The target is GTP-dependent dephospho-CoA kinase from Candidatus Thermoplasmatota.

Target sequence: MPSRSYEPPKRLALTPELVPLLRGEPPVFIRDECFPGSVTSGEGVVAVGDAVTKVLLDSGVVPSVAVVDGRTKRGPFEWGSQLEAFPRRIECRNRAGGIDRELWVAVRNALSSPPCLVLVEGEEDMAAIPAILEAEEGTLVLYGIPDRGVGVIPVSRRSKERAWRIVEGMVVEDGP

Starting minibinder sequence: MREEVEELADILREKFKNDEEYQDSVDELAVIALRYAKRHGIDVEEVIEEFKEASAEEVKELLDKMIEAYERGR

The two are predicted to dock like this:
């Protein structure tokens, strides 16, 4: 498990062996037609992904942290003024297939003074891992499952242990 | 809410020690139960005490309703 001041490496890269672990069933699942469901307050909520974030904002719920790249698979996401709901914004980069230090630090910073938007140049979906590891137990981490709904990860000792095991299996890339 | 999550999880772990169906889920169930209480204005210490005193069967029924509420928007 990470220490209080865990220092993320420059990059953590996925391996093919880890991919099945990331694709398991969520502990709680909300179908698209039922979302946001009982998620009626953004307090203690981390939303990872543009679609989940937009549905919450459309419903008047501002999550404590939202991690977005401003795009969907069908093109740029139209936010209008919705992102102005966040008093803070952190921009970072994250290459696909892993977790760059920038992303980890941005998520940590966002959690320290919510509500906060993390705008990612690149791929944002891996932010769920640092979100689980950095957030207080009791937090909900929400992520989209394409064409199905929303996965919900309650942050607990168990979810942190699982997330840490994934991190320990990733390839550390501290080079330039 | 870490302390309350861990306290309730430990209570559920003991209560379900002979029930493999719930054993792997107690930490997640504790989070859901405490958030349900908070959403409905129920004191979290009262929830912890009620689950401590209730039978395993009563706790299962309450937890199933709380999970369903999250999944169905109630």
């Amino acid at each position: 498990m990470p220490s209080r001041s865990y220092e993320p490496p420059k990059r953590l890269a996925l391996t093919p062996e880890l991919v099945p672990l990331l694709r398991g069933e969520p502990p709680v699942f909300i179908r698209d037609e039922c979302f946001p469901g009982s998620v009626t307050s953004g307090e203690g909520v981390v939303a990872v992904g543009d679609a989940v974030t937009k549905v919450l904002l459309d419903s008047g719920v501002v999550p404590s942290v939202a991690v977005v790249d401003g795009r969907t698979k069908r093109g740029p996401f139209e936010w209008g003024s919705q992102l102005e709901a966040f008093p803070r914004r952190i921009e970072c980069r994250n290459r696909a297939g892993g977790i760059d230090r920038e992303l980890w630090v941005a998520v940590r910073n966002a959690l320290s003074s919510p509500p906060c938007l993390v705008l990612v140049e690149g791929e944002e979906d891996m932010a769920a891992i640092p979100a689980i590891l950095e957030a207080e137990e009791g937090t909900l981490v929400l992520y989209g499952i394409p064409d199905r709904g929303v996965g919900v990860i309650p942050v607990s000792r168990r979810s942190k242990e699982r997330a840490w095991r994934i991190v320990e299996g990733m390839v550390v890339e501290d080079g330039p | 809410m870490r302390e309350e999550v861990e306290e309730l999880a430990d209570i559920l772990r003991e209560k379900f020690k002979n029930d493999e169906e719930y054993q792997d889920s107690v930490d997640e169930l504790a989070v859901i139960a405490l958030r349900y209480a908070k959403r409905h204005g129920i004191d979290v210490e009262e929830v912890i005490e009620e689950f401590k005193e209730a039978s395993a069967e009563e706790v299962k029924e309450l937890l199933d309703k709380m999970i369903e509420a999250y999944e169905r928007g109630r």

All structures and binding effects here come from computation, not measurement.

## Design 1

Predicted binding after mutating binder arginine 39 to lysine is weaker. Arg39 rests against target Ser38 and hydrogen-bonds to it, whereas lysine only grazes that loop. Binder Asp10 and Asp27 also lose their salt bridges to target Arg157. Charge is conserved, so arginine's reach and hydrogen-bonding geometry probably matter. The starting binder remains the parent sequence, the best so far.

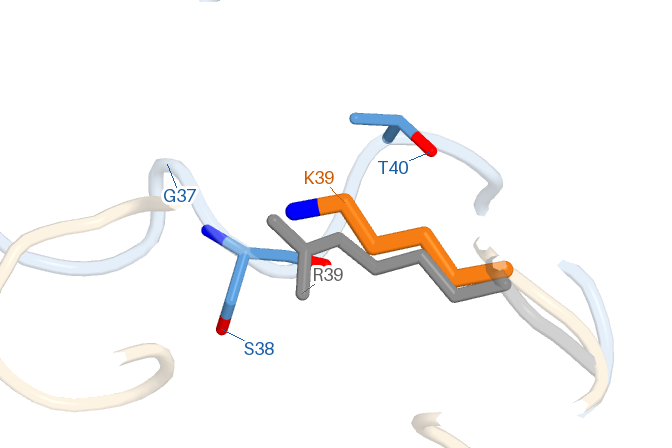
Arginine 39 (gray) to lysine (orange), with target Gly37, Ser38 and Thr40 in blue. These views use one predicted model apiece and draw its polar contacts as dashes; the description keeps to bonds found in a majority of the models.

## Design 2

Once we mutate arginine 2 to glutamate, glutamate 28 to lysine, alanine 69 to isoleucine and glycine 73 to lysine, binding is expected to decrease sharply. No reliable bound arrangement emerges. Binder Glu28 pairs with target Arg162 in the parent sequence, so reversing its charge is one plausible cause.

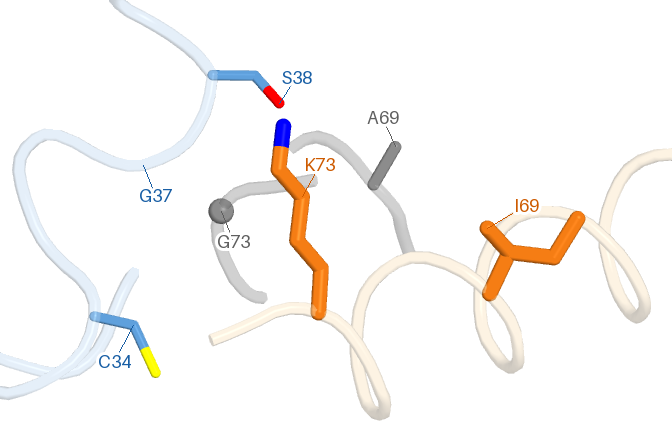
Glycine 73 to lysine and alanine 69 to isoleucine, overlaid on the earlier pose near target Cys34, Gly37 and Ser38.

## Design 3

Our read on valine 5 to serine, aspartate 27 to tyrosine and glutamate 28 to threonine: a large predicted loss in affinity. The binder cannot be placed with confidence. Removing the acids that pair with target Arg157 and Arg162 may explain this.

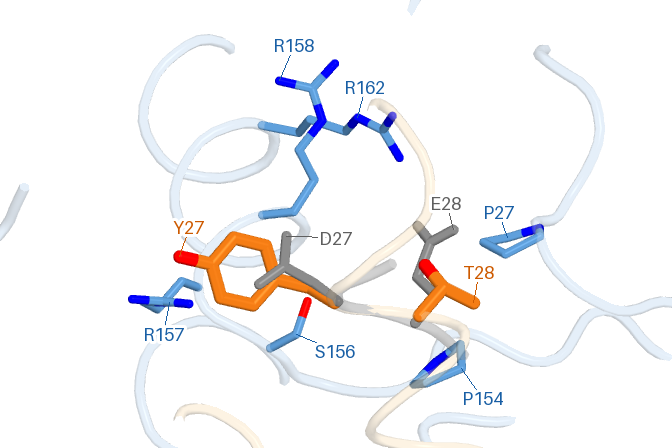
Glutamate 28 to threonine and aspartate 27 to tyrosine, overlaid on the earlier pose near target Arg157, Arg158 and Arg162.

## Design 4

With methionine 1 to serine and glutamate 71 to phenylalanine, the binder is predicted to bind far less tightly. Phe71 reaches a hydrophobic patch formed by target Val28, Ile30, Leu140 and Val152. However, Met1's contacts with target Glu136 and Gly138 disappear, as do the salt bridges to target Arg157. New packing in one place can come with losses in another.

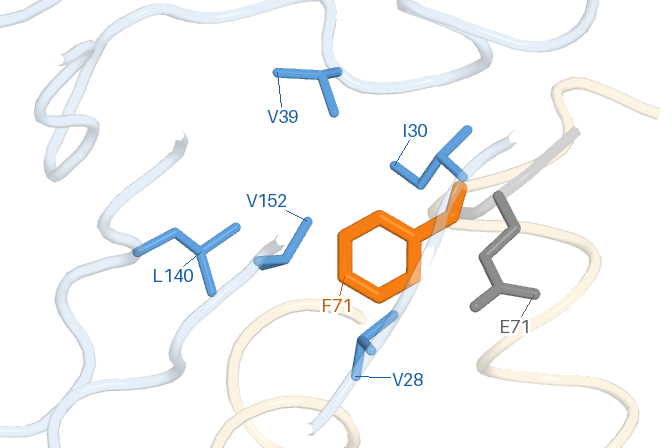
Glutamate 71 to phenylalanine near target Val28, Ile30, Leu140 and Val152, with the old binder overlaid on the new pose.

## Design 5

Should the binder carry glutamate 28 to isoleucine, isoleucine 32 to leucine, arginine 35 to lysine and alanine 69 to serine, its predicted affinity falls steeply. The original residues all touch the target, with Arg35 hydrogen-bonding to the backbone of target Glu43, Gly44 and Gly138. The mutant yields no dependable complex, and we cannot single out a cause.

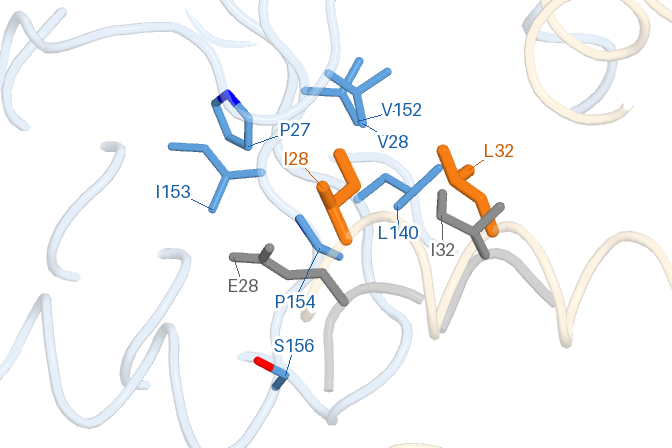
Glutamate 28 to isoleucine and isoleucine 32 to leucine, near target Pro27, Val28 and Pro154.

## Design 6

Computed affinity following tyrosine 70 to phenylalanine turns out higher. Tyr70 leans only on target Ser38. Phe70 also settles against target Val28, Ile30, Leu140 and Val152, and its backbone hydrogen-bonds to Ser38. Without a hydroxyl, the ring is probably easier to bury in this nonpolar patch. This becomes the parent sequence.

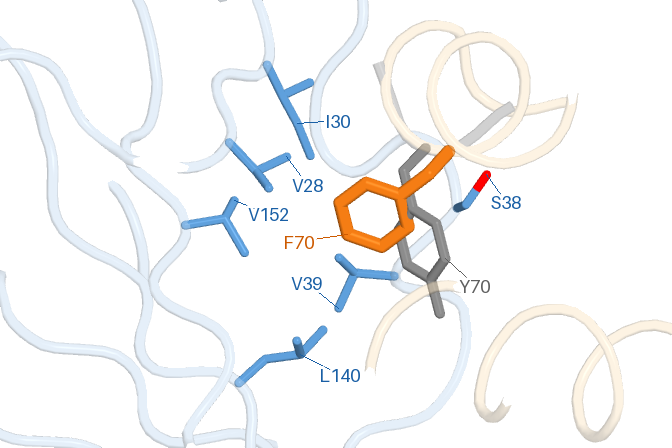
Tyrosine 70 to phenylalanine, near target Val28, Ile30, Ser38, Leu140 and Val152.

## Design 7

Modelled binding after alanine 9 to glycine, aspartate 10 to glutamine and glycine 73 to alanine is much weaker. Ala73 gains contact with target Ser38, but Gln10 gives up the salt bridge to target Arg157, and binder Phe70 leaves target Ile30. Glycine may also destabilize the binder's first helix.

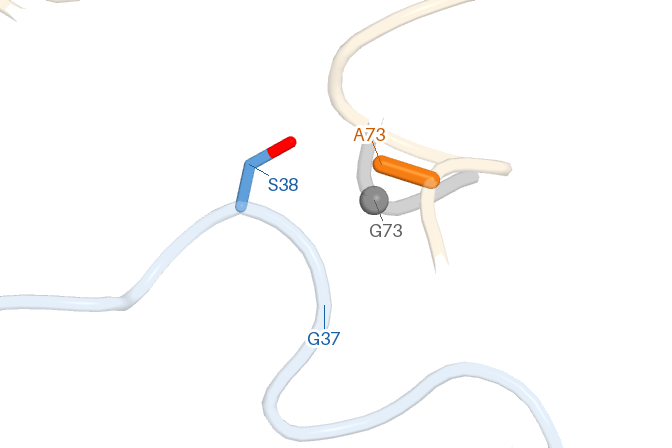
Glycine 73 to alanine, near target Gly37 and Ser38.

## Design 8

Once we mutate glutamate 28 to aspartate and glutamate 71 to glutamine, binding is expected to increase. The shorter Asp28 keeps the salt bridge to target Arg162. Glu71 lies against target Val28, while Gln71 hydrogen-bonds to the backbone of target Phe29, perhaps because an amide can donate as well as accept. Either mutation could be responsible, and both carry forward.

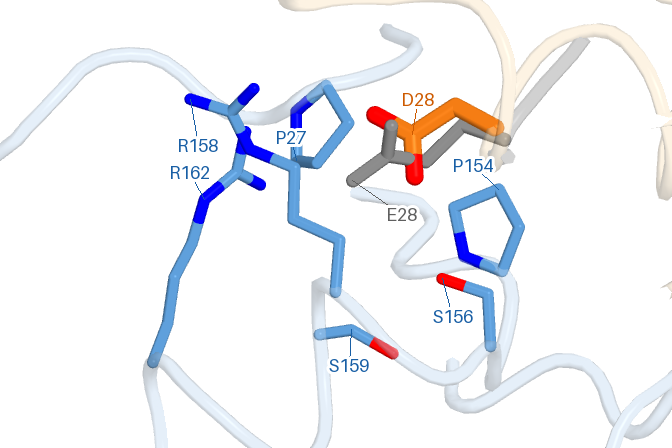
Glutamate 28 to aspartate, near target Pro27, Pro154 and Arg162.

## Design 9

Our read on glutamate 7 to alanine, valine 26 to alanine and arginine 35 to tryptophan: a predicted gain in affinity. Like arginine, Trp35 touches target Leu140 and hydrogen-bonds to the Gly138 backbone, but it trades a bond to target Glu43 for packing against Val45. Indole offers both a donor and a broad nonpolar face, making it the likeliest contributor, since binder positions 7 and 26 make no lasting target contact. All three join the parent sequence.

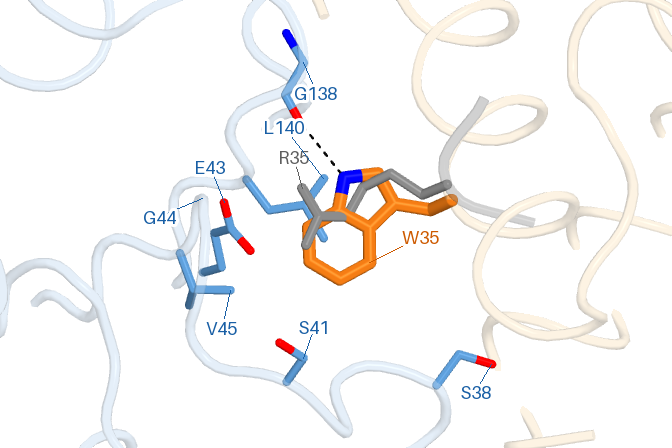
Arginine 35 to tryptophan, near target Glu43, Val45, Gly138 and Leu140.

## Design 10

With aspartate 24 to glutamate, aspartate 27 to leucine and aspartate 28 to lysine, the binder is predicted to bind far less tightly. Its position on the target becomes uncertain. These aspartates face target Arg158 and Arg162, so removing one charge and reversing another probably spoils the electrostatic match.

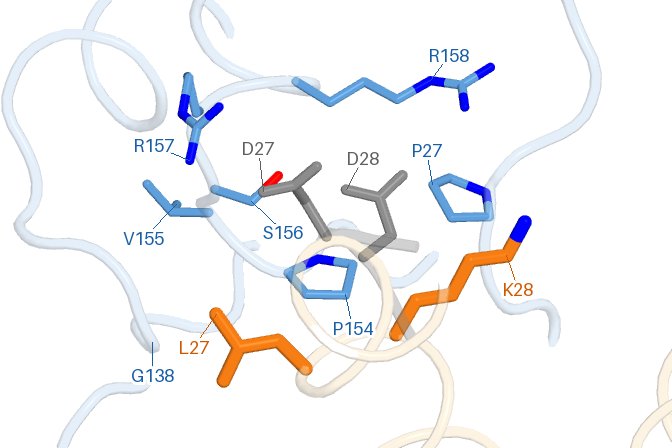
Aspartate 28 to lysine and aspartate 27 to leucine, near target Pro154, Arg157 and Arg158.

## Design 11

Should the binder carry arginine 2 to lysine, arginine 13 to lysine, serine 25 to leucine and alanine 69 to glycine, its predicted affinity rises. Leu25 reaches target Arg158, which serine does not, and the Gly69 backbone hydrogen-bonds to target Ser38, which alanine only brushes. Lys2 stays against target Glu137 but loses a bond to Glu136. Lys13 remains near target Arg157, which regains its salt bridge with binder Asp10. We cannot divide the credit, and all four carry forward.

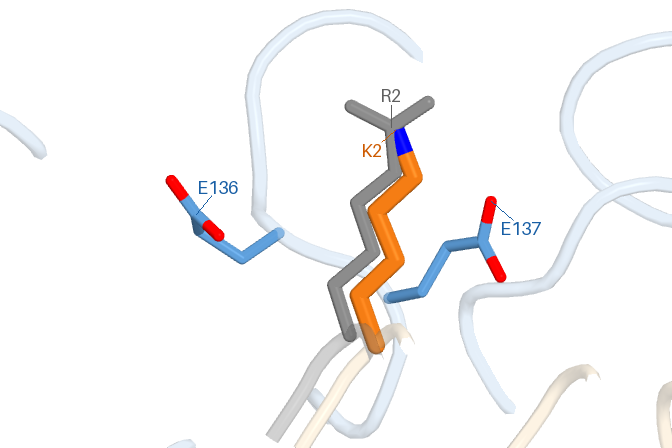
Arginine 2 to lysine, near target Glu136 and Glu137.

## Design 12

Computed affinity following phenylalanine 70 to valine and glutamine 71 to aspartate turns out much lower. Val70 retains only target Val28, apparently too small to cover the hydrophobic patch. The hydrogen bonds from binder positions 70 and 71 to target Ser38 and Phe29 also vanish.

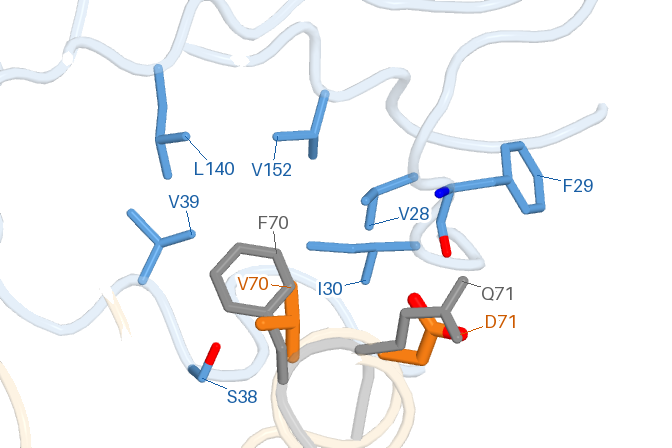
Phenylalanine 70 to valine and glutamine 71 to aspartate, near target Val28, Phe29, Ile30 and Ser38.

## Design 13

Predicted binding after lysine 2 to asparagine, arginine 39 to tyrosine and glycine 73 to histidine is much weaker. Asn2 adds a hydrogen bond to target Glu137, Tyr39 extends from target Ser38 to Thr40, and His73 forms a backbone hydrogen bond with target Gly37. These contacts do not explain the loss.

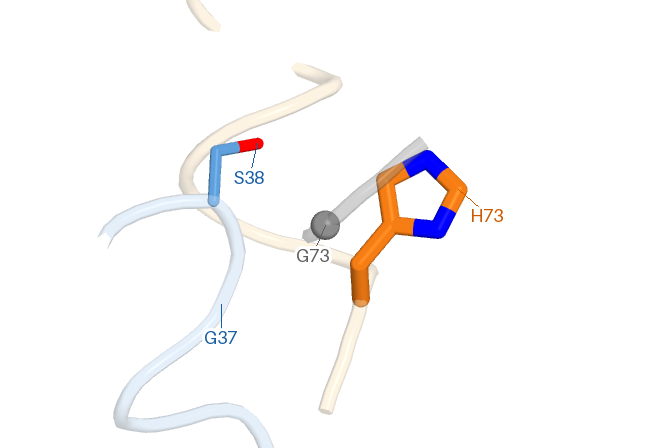
Glycine 73 to histidine, near target Gly37 and Ser38.

## Design 14

Once we mutate aspartate 28 to glutamate and valine 31 to methionine, binding is expected to decrease greatly. Glu28 switches from target Arg158 to Arg162 and loses aspartate's hydrogen bond to target Ser156. Met31 keeps valine's contacts and also reaches target Val155 and Ser156. The longer side chains may displace the binder, whose Met1 and Glu6 lose packing.

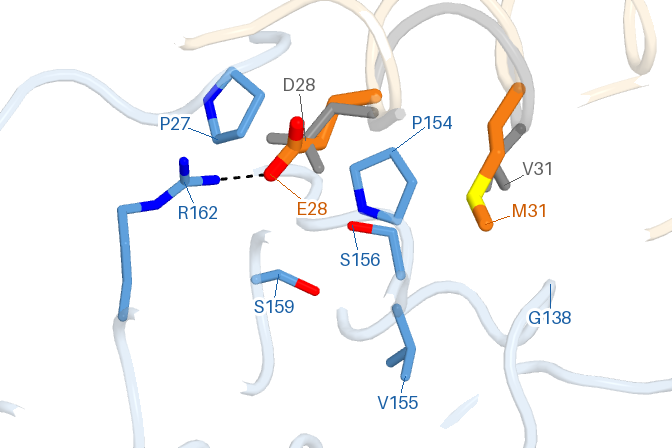
Aspartate 28 to glutamate and valine 31 to methionine, near target Pro154, Ser156 and Arg162.

## Design 15

Our read on glutamate 6 to leucine, aspartate 24 to glutamate and valine 44 to tyrosine: no real difference in predicted affinity. Leu6 removes a like-charge approach to target Glu137, while Glu24 keeps the salt bridge to target Arg158 but loses a backbone hydrogen bond. Binder position 44 stays out of contact. Gains and losses may cancel, and the parent sequence stands.

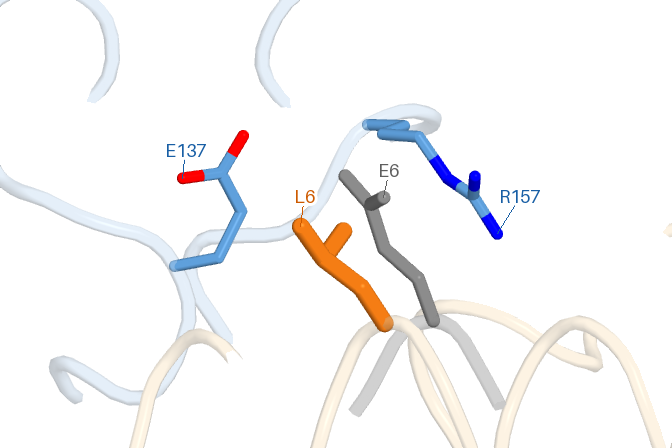
Glutamate 6 to leucine, near target Glu137 and Arg157.

## What the predictions favor

The overall best is design 11, which inherits the mutations of designs 6, 8 and 9 and is predicted to bind far better than the start.

Final sequence: MKEEVEALADILKEKFKNDEEYQDLADDLAVIALWYAKRHGIDVEEVIEEFKEASAEEVKELLDKMIEGFQRGR

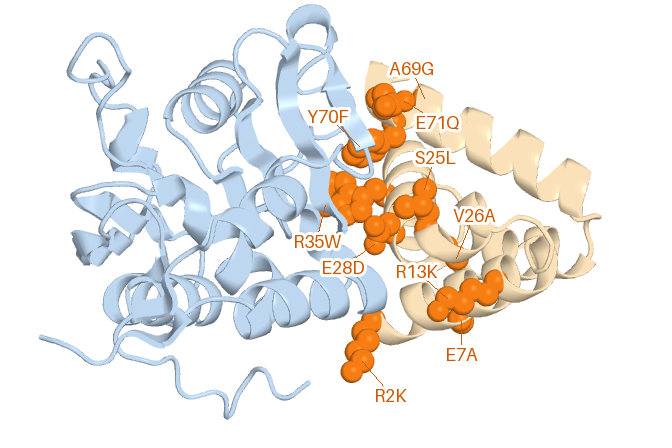
The final complex, with the target pale blue, the binder pale orange and side chains that differ from the start as orange spheres.

The predictions favor phenylalanine at binder position 70, covering target Val28, Ile30, Leu140 and Val152. This is the only gain traced to a single mutation. Combined mutations suggest tryptophan at 35 against target Val45 and Leu140, glutamine at 71 for the target Phe29 backbone, leucine at 25 and glycine at 69. Binder Val31 and Ile32 supply nonpolar packing around target Pro154.

Opposite target Arg157 and Arg158, the predictions favor acids at binder positions 10, 24, 27 and 28, particularly aspartate at 28. Beside target Ser38, they favor keeping binder Arg39. They argue against removing the acid at 28, shrinking Phe70, enlarging Val31 or replacing Gly73, although each of those changes appears only alongside other mutations.